Side-chain replacements in a nanobody designed against ribonuclease VapC

Target, bacterial ribonuclease VapC: MFIETSVVIAVLAGEEDAADWSRRIGQASIRITSPLVVLEAAMRLSSKLVVEPLFAEKAIEEFLREAEIEVVPIEIGDAKLAIQAFSNYGKGRGHPAQLNLADCLSYASAKSRGMPLLYKGKDFSHTDLA

Starting binder, a 119-residue nanobody (VHH): QVQLVESGGGLVQAGGSLRLSCAASGYTSGIFFNGWYRQAPGKERELVAGIIVSDGLTYYADSVKGRFTISRDNAKNTVYLQMNSLKPEDTAVYYCAALSFRGGSGNYWGQGTQVTVSS

Here is the predicted structure of the unmutated complex.
């Protein structure tokens, strides 16, 4: 299971459904994410909680270690799949999914590994990984 | 699995000090982050201070930097918030939180303690 930025934020920001997301992560036998998710989560957490990005990074690192979520590399094959995701679902492409840069790479990482995507909100709900 | 009990709130005059405590019990070995949040009437809950259990790295909201100090006694599984130079805008319900993962973990919250700062 690929753990997407929105789920990391929900757990670490203490959103009302954080416990449900933690439970769903714990039910997965294989748990992965990418370096771009780590960066995006740090940026969004630092803004949302008004904390320094390096503090947000430490909280993310502790969470990933505790949850046994592996950070896997972004590979050149992921770029091809991310471009296809942008073409099909990208923001400004006339599709309800409205995927941004990070979304396209998360889509590609999950797709290239044949893994389901764990996400919060609507961005991926209109994709073939819904 | 984890129970959090806050104490130390109360009524204090502006410029005064309070020390909040949060005692954790139950399965505490998986806690990796502690935070103090506050919520004033009609406002959203905000993170005031945080601490990473493994290395003691701390965070403070800009509104409390230099006035509040978070600390943790690992032996007692207790987190403290020392609040100095209190202002009326610090008036809120203060909640302690713990983040834990593994075996049914998640966010754990105390029931909150009222802090009231009179002018």
């Amino acid at each position: 299971m690929f753990i997407e930025t929105s789920v990391v934020i929900a757990v670490l920001a203490g959103e009302e459904d954080a416990a449900d997301w933690s439970r769903r992560i714990g039910q997965a036998s294989i748990r992965i994410t990418s370096p771009l998710v780590v960066l995006e989560a740090a940026m969004r957490l630092s803004s949302k909680l008004v904390v320094e990005p390096l503090f947000a990074e430490k909280a993310i690192e502790e969470f990933l270690r505790e949850a046994e979520i592996e950070v896997v590399p972004i590979e050149i094959g992921d770029a091809k799949l991310a471009i296809q995701a942008f073409s099909n679902y990208g923001k400004g492409r006339g599709h309800p999914a409205q995927l941004n840069l990070a979304d396209c790479l998360s889509y590609a990482s999950a797709k290239s590994r044949g893994m389901p995507l764990l996400y919060k909100g609507k961005d991926f709900s209109h994709t073939d990984l819904a | 699995q984890v129970q959090l009990v806050e104490s130390g709130g109360g009524l204090v005059q502006a410029g005064g000090s309070l020390r909040l405590s949060c005692a954790a019990s139950g399965y505490t070995s998986g806690i990796f982050f502690n935070g103090w949040y506050r919520q004033a009437p009609g406002k959203e809950r905000e993170l005031v201070a945080g601490i990473i259990v493994s290395d003691g790295l701390t965070y403070y909201a800009d509104s409390v930097k230099g006035r509040f100090t978070i600390s943790r006694d690992n032996a007692k599984n207790t987190v403290y918030l020392q609040m100095n130079s209190l202002k009326p805008e610090d008036t809120a319900v203060y909640y302690c939180a713990a983040l834990s993962f593994r075996g049914g973990s998640g966010n754990y919250w105390g029931q909150g303690t009222q802090v009231t700062v009179s002018s």

Both chains are numbered sequentially, without an antibody numbering scheme. The site was a largely helical surface of VapC, where hydrophobic L12, I25, F55 and F63 lay among charged K58, E62 and E66. The nanobody met it with F32 and F33 of CDR1, I52, S54, L57 and Y59 of CDR2, and L99, F101 and R102 of CDR3. All structures and binding outcomes here were computed, not measured. Each candidate was made from, and compared with, the best design so far, called the working design.

1. Replacing I with L at position 52, L with F at 57 and F with M at 101 gave a candidate that scored below the working design. The binder's I52 and L57 had both rested against the target's K58, while F101 had occupied a patch formed by S22, I25, F63, E66 and A67. No reliable complex was predicted, and the loss could not be assigned to any one replacement.

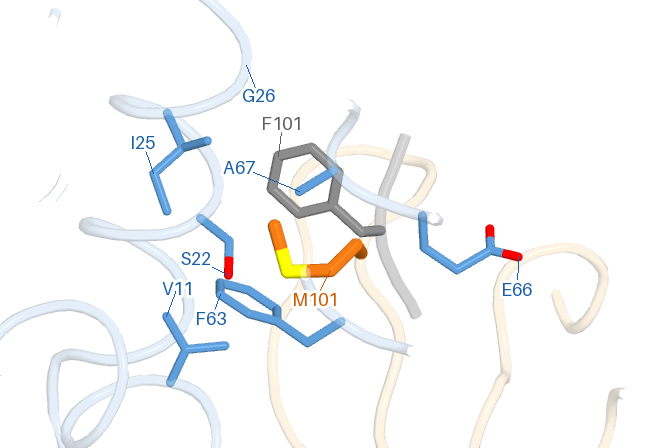
F to M at position 101 near target S22, I25, F63 and E66, with the old side chain gray, the new one orange and target residues blue. Only one of the repeated predictions is pictured each time, with dashes for its possible hydrogen bonds; only those that persist from model to model count as bonds in the text.

2. With F to N at position 101 alone, the candidate scored below the working design and its placement became uncertain. A small polar amide probably could not cover the target's I25, F63 and A67 as the phenyl ring had.

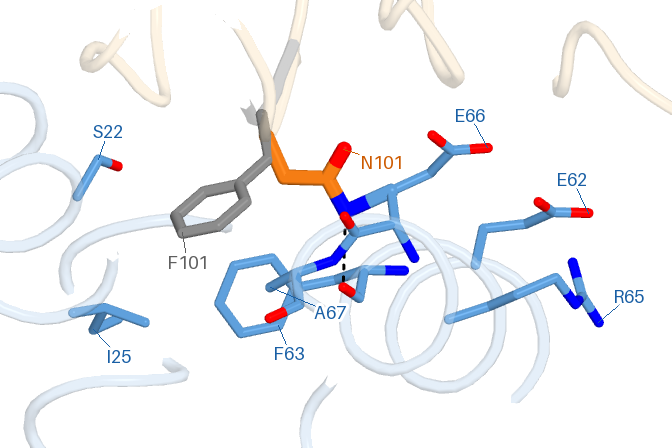
F to N at position 101, with target S22, I25, F63, E66 and A67.

3. The combination of F to E at position 32, R to D at 102 and S to K at 105 scored below the working design. The binder's F32 had lain against the target's L12, E62, F63 and E66, R102 had formed a salt bridge with E66, and S105 had only grazed A19 and S22. Two new carboxylates near target glutamates were a plausible cause, though the model yielded no dependable arrangement to confirm it.

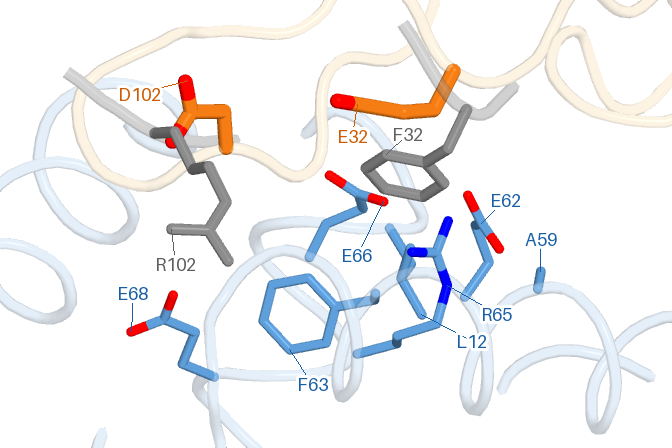
F to E at position 32 and R to D at 102, with target L12, E62, F63 and E66.

4. A candidate with Y to I at position 59 scored about level with the working design and was not retained. Isoleucine kept this CDR2 position in contact with the target's V51 and F55 but gave up the hydrogen bond to the V50 backbone. Elsewhere, the binder's D55 gained a salt bridge to K58 and W109 reached G14, while F32 lost L12, and F33 and I52 lost the target's F55. Gains and losses may have cancelled.

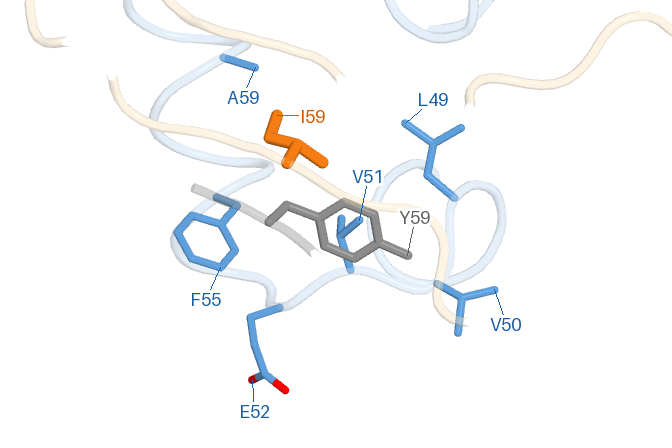
Y to I at position 59, with target V50, V51 and F55.

5. Changing S to E at position 54 produced a candidate that scored below the working design, with no well-defined binding mode. The binder's serine had hydrogen-bonded to the target's E62, which a glutamate would be expected to repel.

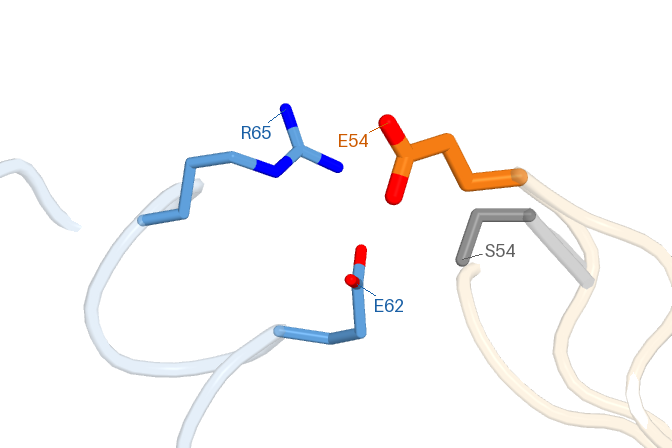
S to E at position 54, with target E62 and R65.

6. After F to E at position 33, the candidate scored below the working design and could not be placed reliably. This CDR1 ring had leaned on the target's F55, and a carboxylate was presumably a poor partner for that nonpolar surface.

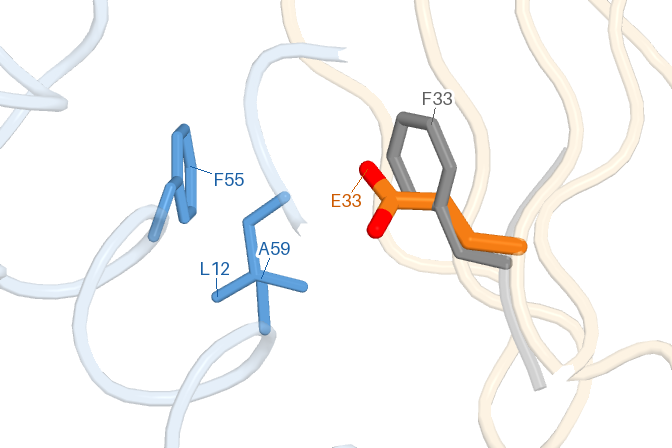
F to E at position 33, with target L12, F55 and A59.

7. Together, D to Y at position 55, L to F at 57 and F to T at 101 scored below the working design. The binder's D55 had made no consistent contact, whereas L57 had touched the target's K58 and F101 the patch around I25 and F63. The complex was left unresolved. Losing the ring at 101 may have sufficed, as in candidate 2, but the effects were not separated.

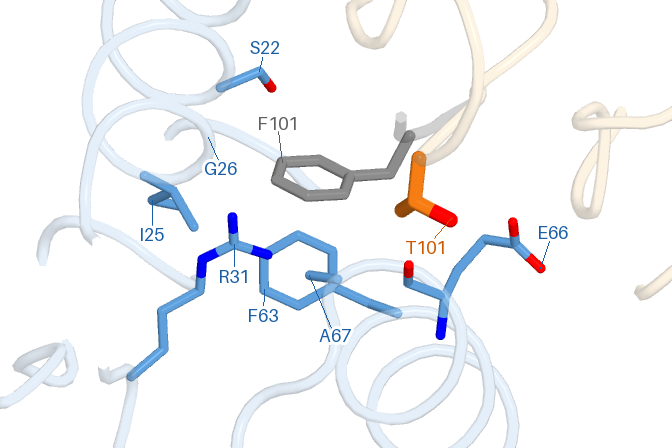
F to T at position 101, overlaid on the earlier design's pose, with target S22, I25, F63 and A67.

8. The replacement of N with E at position 107 scored below the working design, and the predicted docking was unreliable. The CDR3 asparagine had merely brushed the target's G14, E15 and A18, so little contact was at stake. Adding negative charge near E15 was the likelier difficulty.

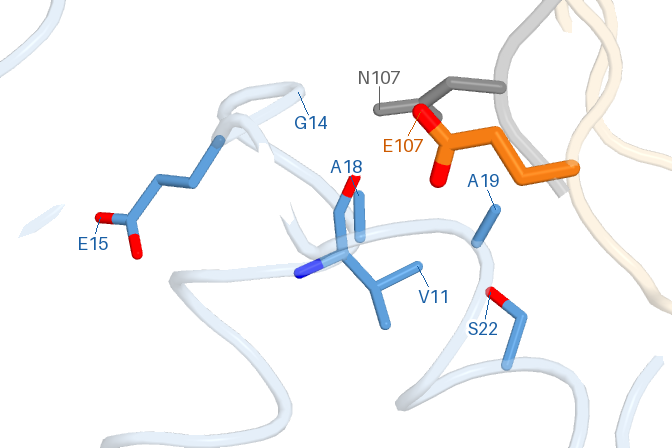
N to E at position 107, with target G14, E15 and A18.

9. When F was changed to G at position 32, the candidate scored below the working design, without a trustworthy model of the complex. Glycine removed the ring that had spanned the target's L12, E62, F63 and E66, and may also have loosened CDR1.

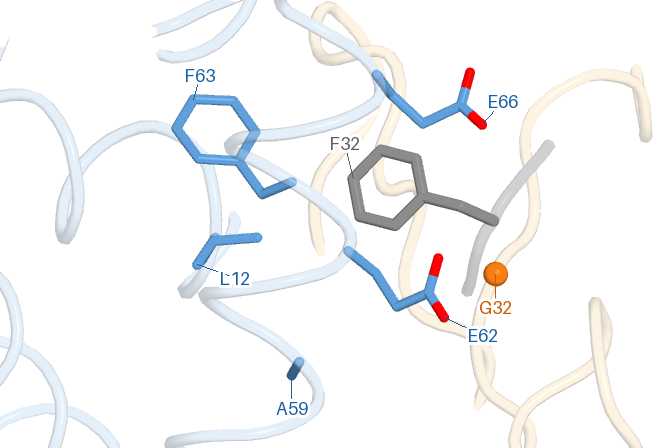
F to G at position 32, with target L12, E62, F63 and E66.

10. With I to V at position 52, the candidate scored below the working design and lacked a settled position on VapC. The binder's isoleucine had fitted against the target's F55, K58, A59 and E62. Valine is only one carbon smaller, which suggested a closely fitted contact.

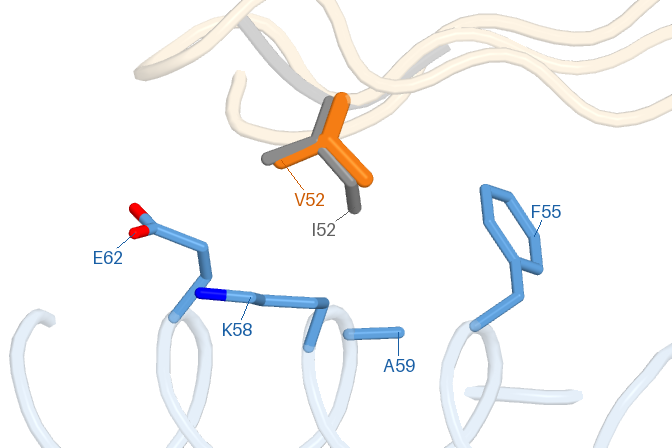
I to V at position 52, with target F55, K58, A59 and E62.

11. A candidate combining I to W at position 52, S to V at 54 and L to Y at 57 scored below the working design. Valine could not keep the hydrogen bond to the target's E62, and two large rings may have crowded the helix around K58, where the aliphatic side chains had lain. The binding geometry was too uncertain to distinguish these explanations.

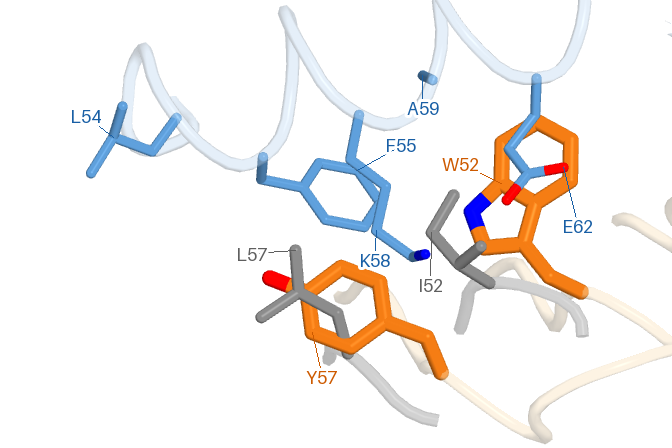
I to W at position 52 and L to Y at 57, with target F55, K58, A59 and E62.

12. Replacing S with R at position 54 gave a candidate that scored above the working design and took its place. The serine's hydrogen bond to the target's E62 gave way to a salt bridge, and the arginine lay along E62 and R65. The binder's D55 also paired with K58, and F101 reached G26. These gains apparently outweighed the like charges of the target's K58 and R65 nearby, consistent with glutamate having had the opposite effect here.

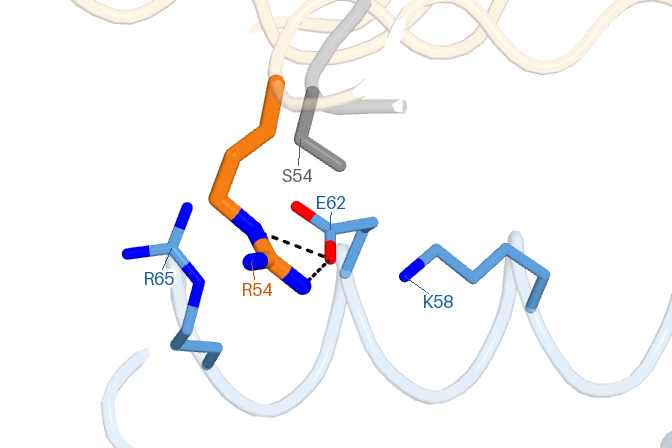
S to R at position 54, with target K58, E62 and R65.

13. The set of L to F at position 57, R to G at 102 and G to D at 106 scored far below the working design, now carrying R54. No credible complex emerged. The binder's L57 had contacted the target's F55 and K58, and G106 had skimmed A19 and S22. Removing the salt bridge between R102 and E66 may have contributed. Phenylalanine at 57 had again appeared in a lower-scoring candidate, but never alone.

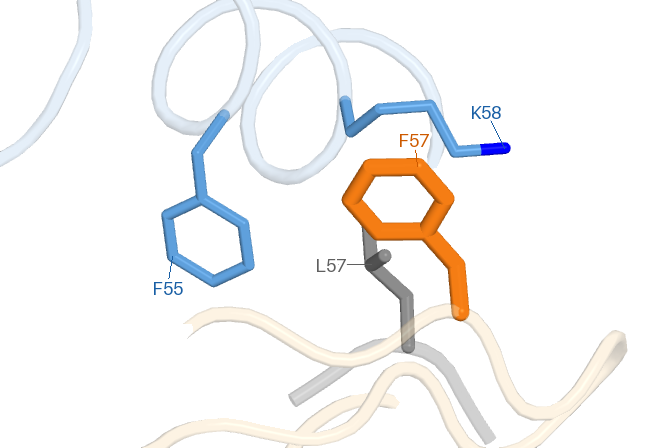
L to F at position 57, with target F55 and K58.

14. With N to D at position 34, S to A at 105 and N to E at 107, the candidate scored far below the working design, and its orientation was undetermined. The binder's N34 had no persistent target contact, S105 had rested on S22, and N107 on A18. Glutamate at 107 had already been unfavorable alone and probably contributed again.

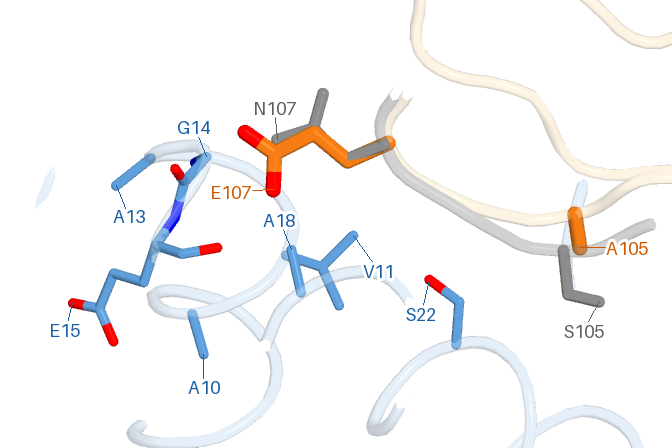
N to E at position 107 and S to A at 105, overlaid on the earlier design's pose, with target G14, E15, A18 and S22.

15. The single replacement of I with R at position 52 scored far below the working design and gave no convincing bound structure. Although the target's E62 was close, a long, charged side chain probably suited neither the snug space by F55 and A59 nor the neighboring K58.

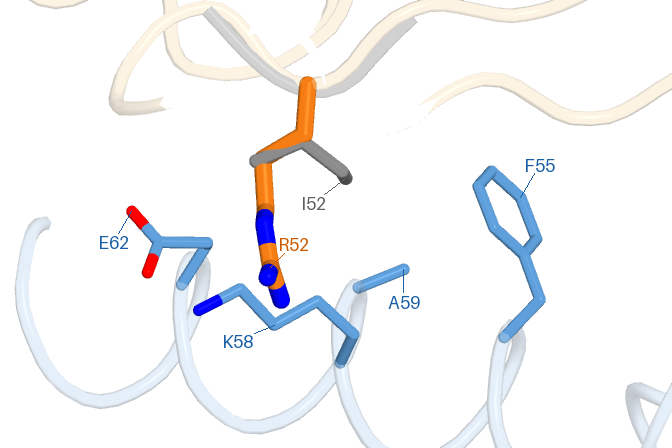
I to R at position 52, overlaid on the earlier design's pose, with target F55, K58, A59 and E62.

16. A candidate with Y to T at position 59 scored far above the working design and was carried forward. Threonine retained the target's F55 but relinquished V50 and V51, including the backbone hydrogen bond. The binder's N107 gained contact with G14, and F101 lost G26. These contacts did not explain so large a gain. A small polar residue may have let CDR2 settle better, although isoleucine, tried before R54 was present, had brought no benefit.

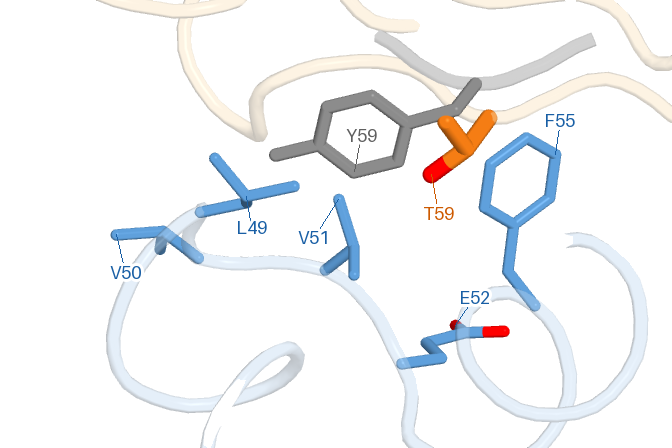
Y to T at position 59, with target V50, V51 and F55.

17. Introducing G to R at position 30, G to P at 106 and N to W at 107 gave a candidate that scored above the working design and replaced it. In CDR1, R30 turned a marginal contact with the target's E66 into a salt bridge and a backbone hydrogen bond. In CDR3, P106 nestled against V11, A18, A19 and S22, where glycine had just grazed S22. W107 kept the contact with G14, added L12 and hydrogen-bonded to the V11 backbone, while the binder's L99 lost L12. Each replacement added contacts, but none could be credited individually.

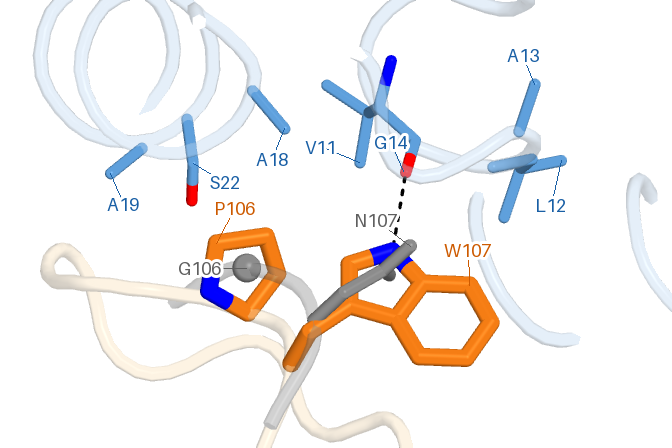
N to W at position 107 and G to P at 106, with target V11, L12, G14, A18, A19 and S22.

Candidate 17 was the best overall and scored far above the starting design, with a confidently predicted interface. It carried R30, R54, T59, P106 and W107.

Final sequence: QVQLVESGGGLVQAGGSLRLSCAASGYTSRIFFNGWYRQAPGKERELVAGIIVRDGLTTYADSVKGRFTISRDNAKNTVYLQMNSLKPEDTAVYYCAALSFRGGSPWYWGQGTQVTVSS

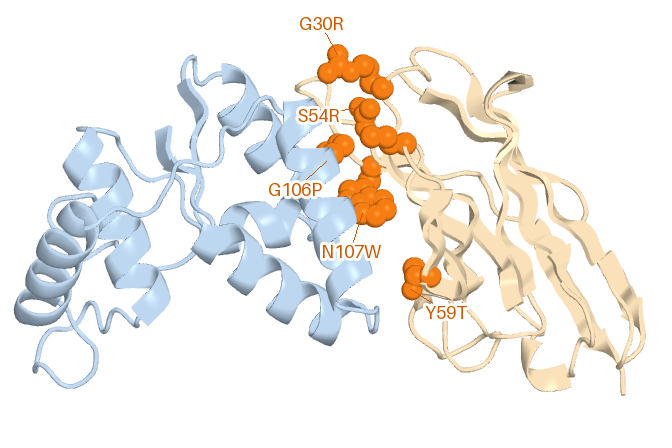
The final complex, with the target pale blue, the binder pale orange and side chains that differ from the start as orange spheres.

The predictions favored a hydrophobic core on the binder: phenylalanine at 32 against the target's L12 and F63, at 33 against F55, and at 101 against I25, F63 and A67. Isoleucine suited position 52, where both valine and arginine scored lower, and leucine remained at 57 beside the target's F55 and K58. Around this core, the predictions favored complementary charges, with the binder's R54 facing E62, D55 facing K58 and R30 facing E66. Threonine was preferred to tyrosine at 59. Proline at 106 and tryptophan at 107, supported only jointly with R30, extended the interface over the target's V11, G14 and A18. The changes to avoid, by these predictions, were shrinking the core side chains or making them polar, and placing acidic residues at binder positions 33, 54 or 107.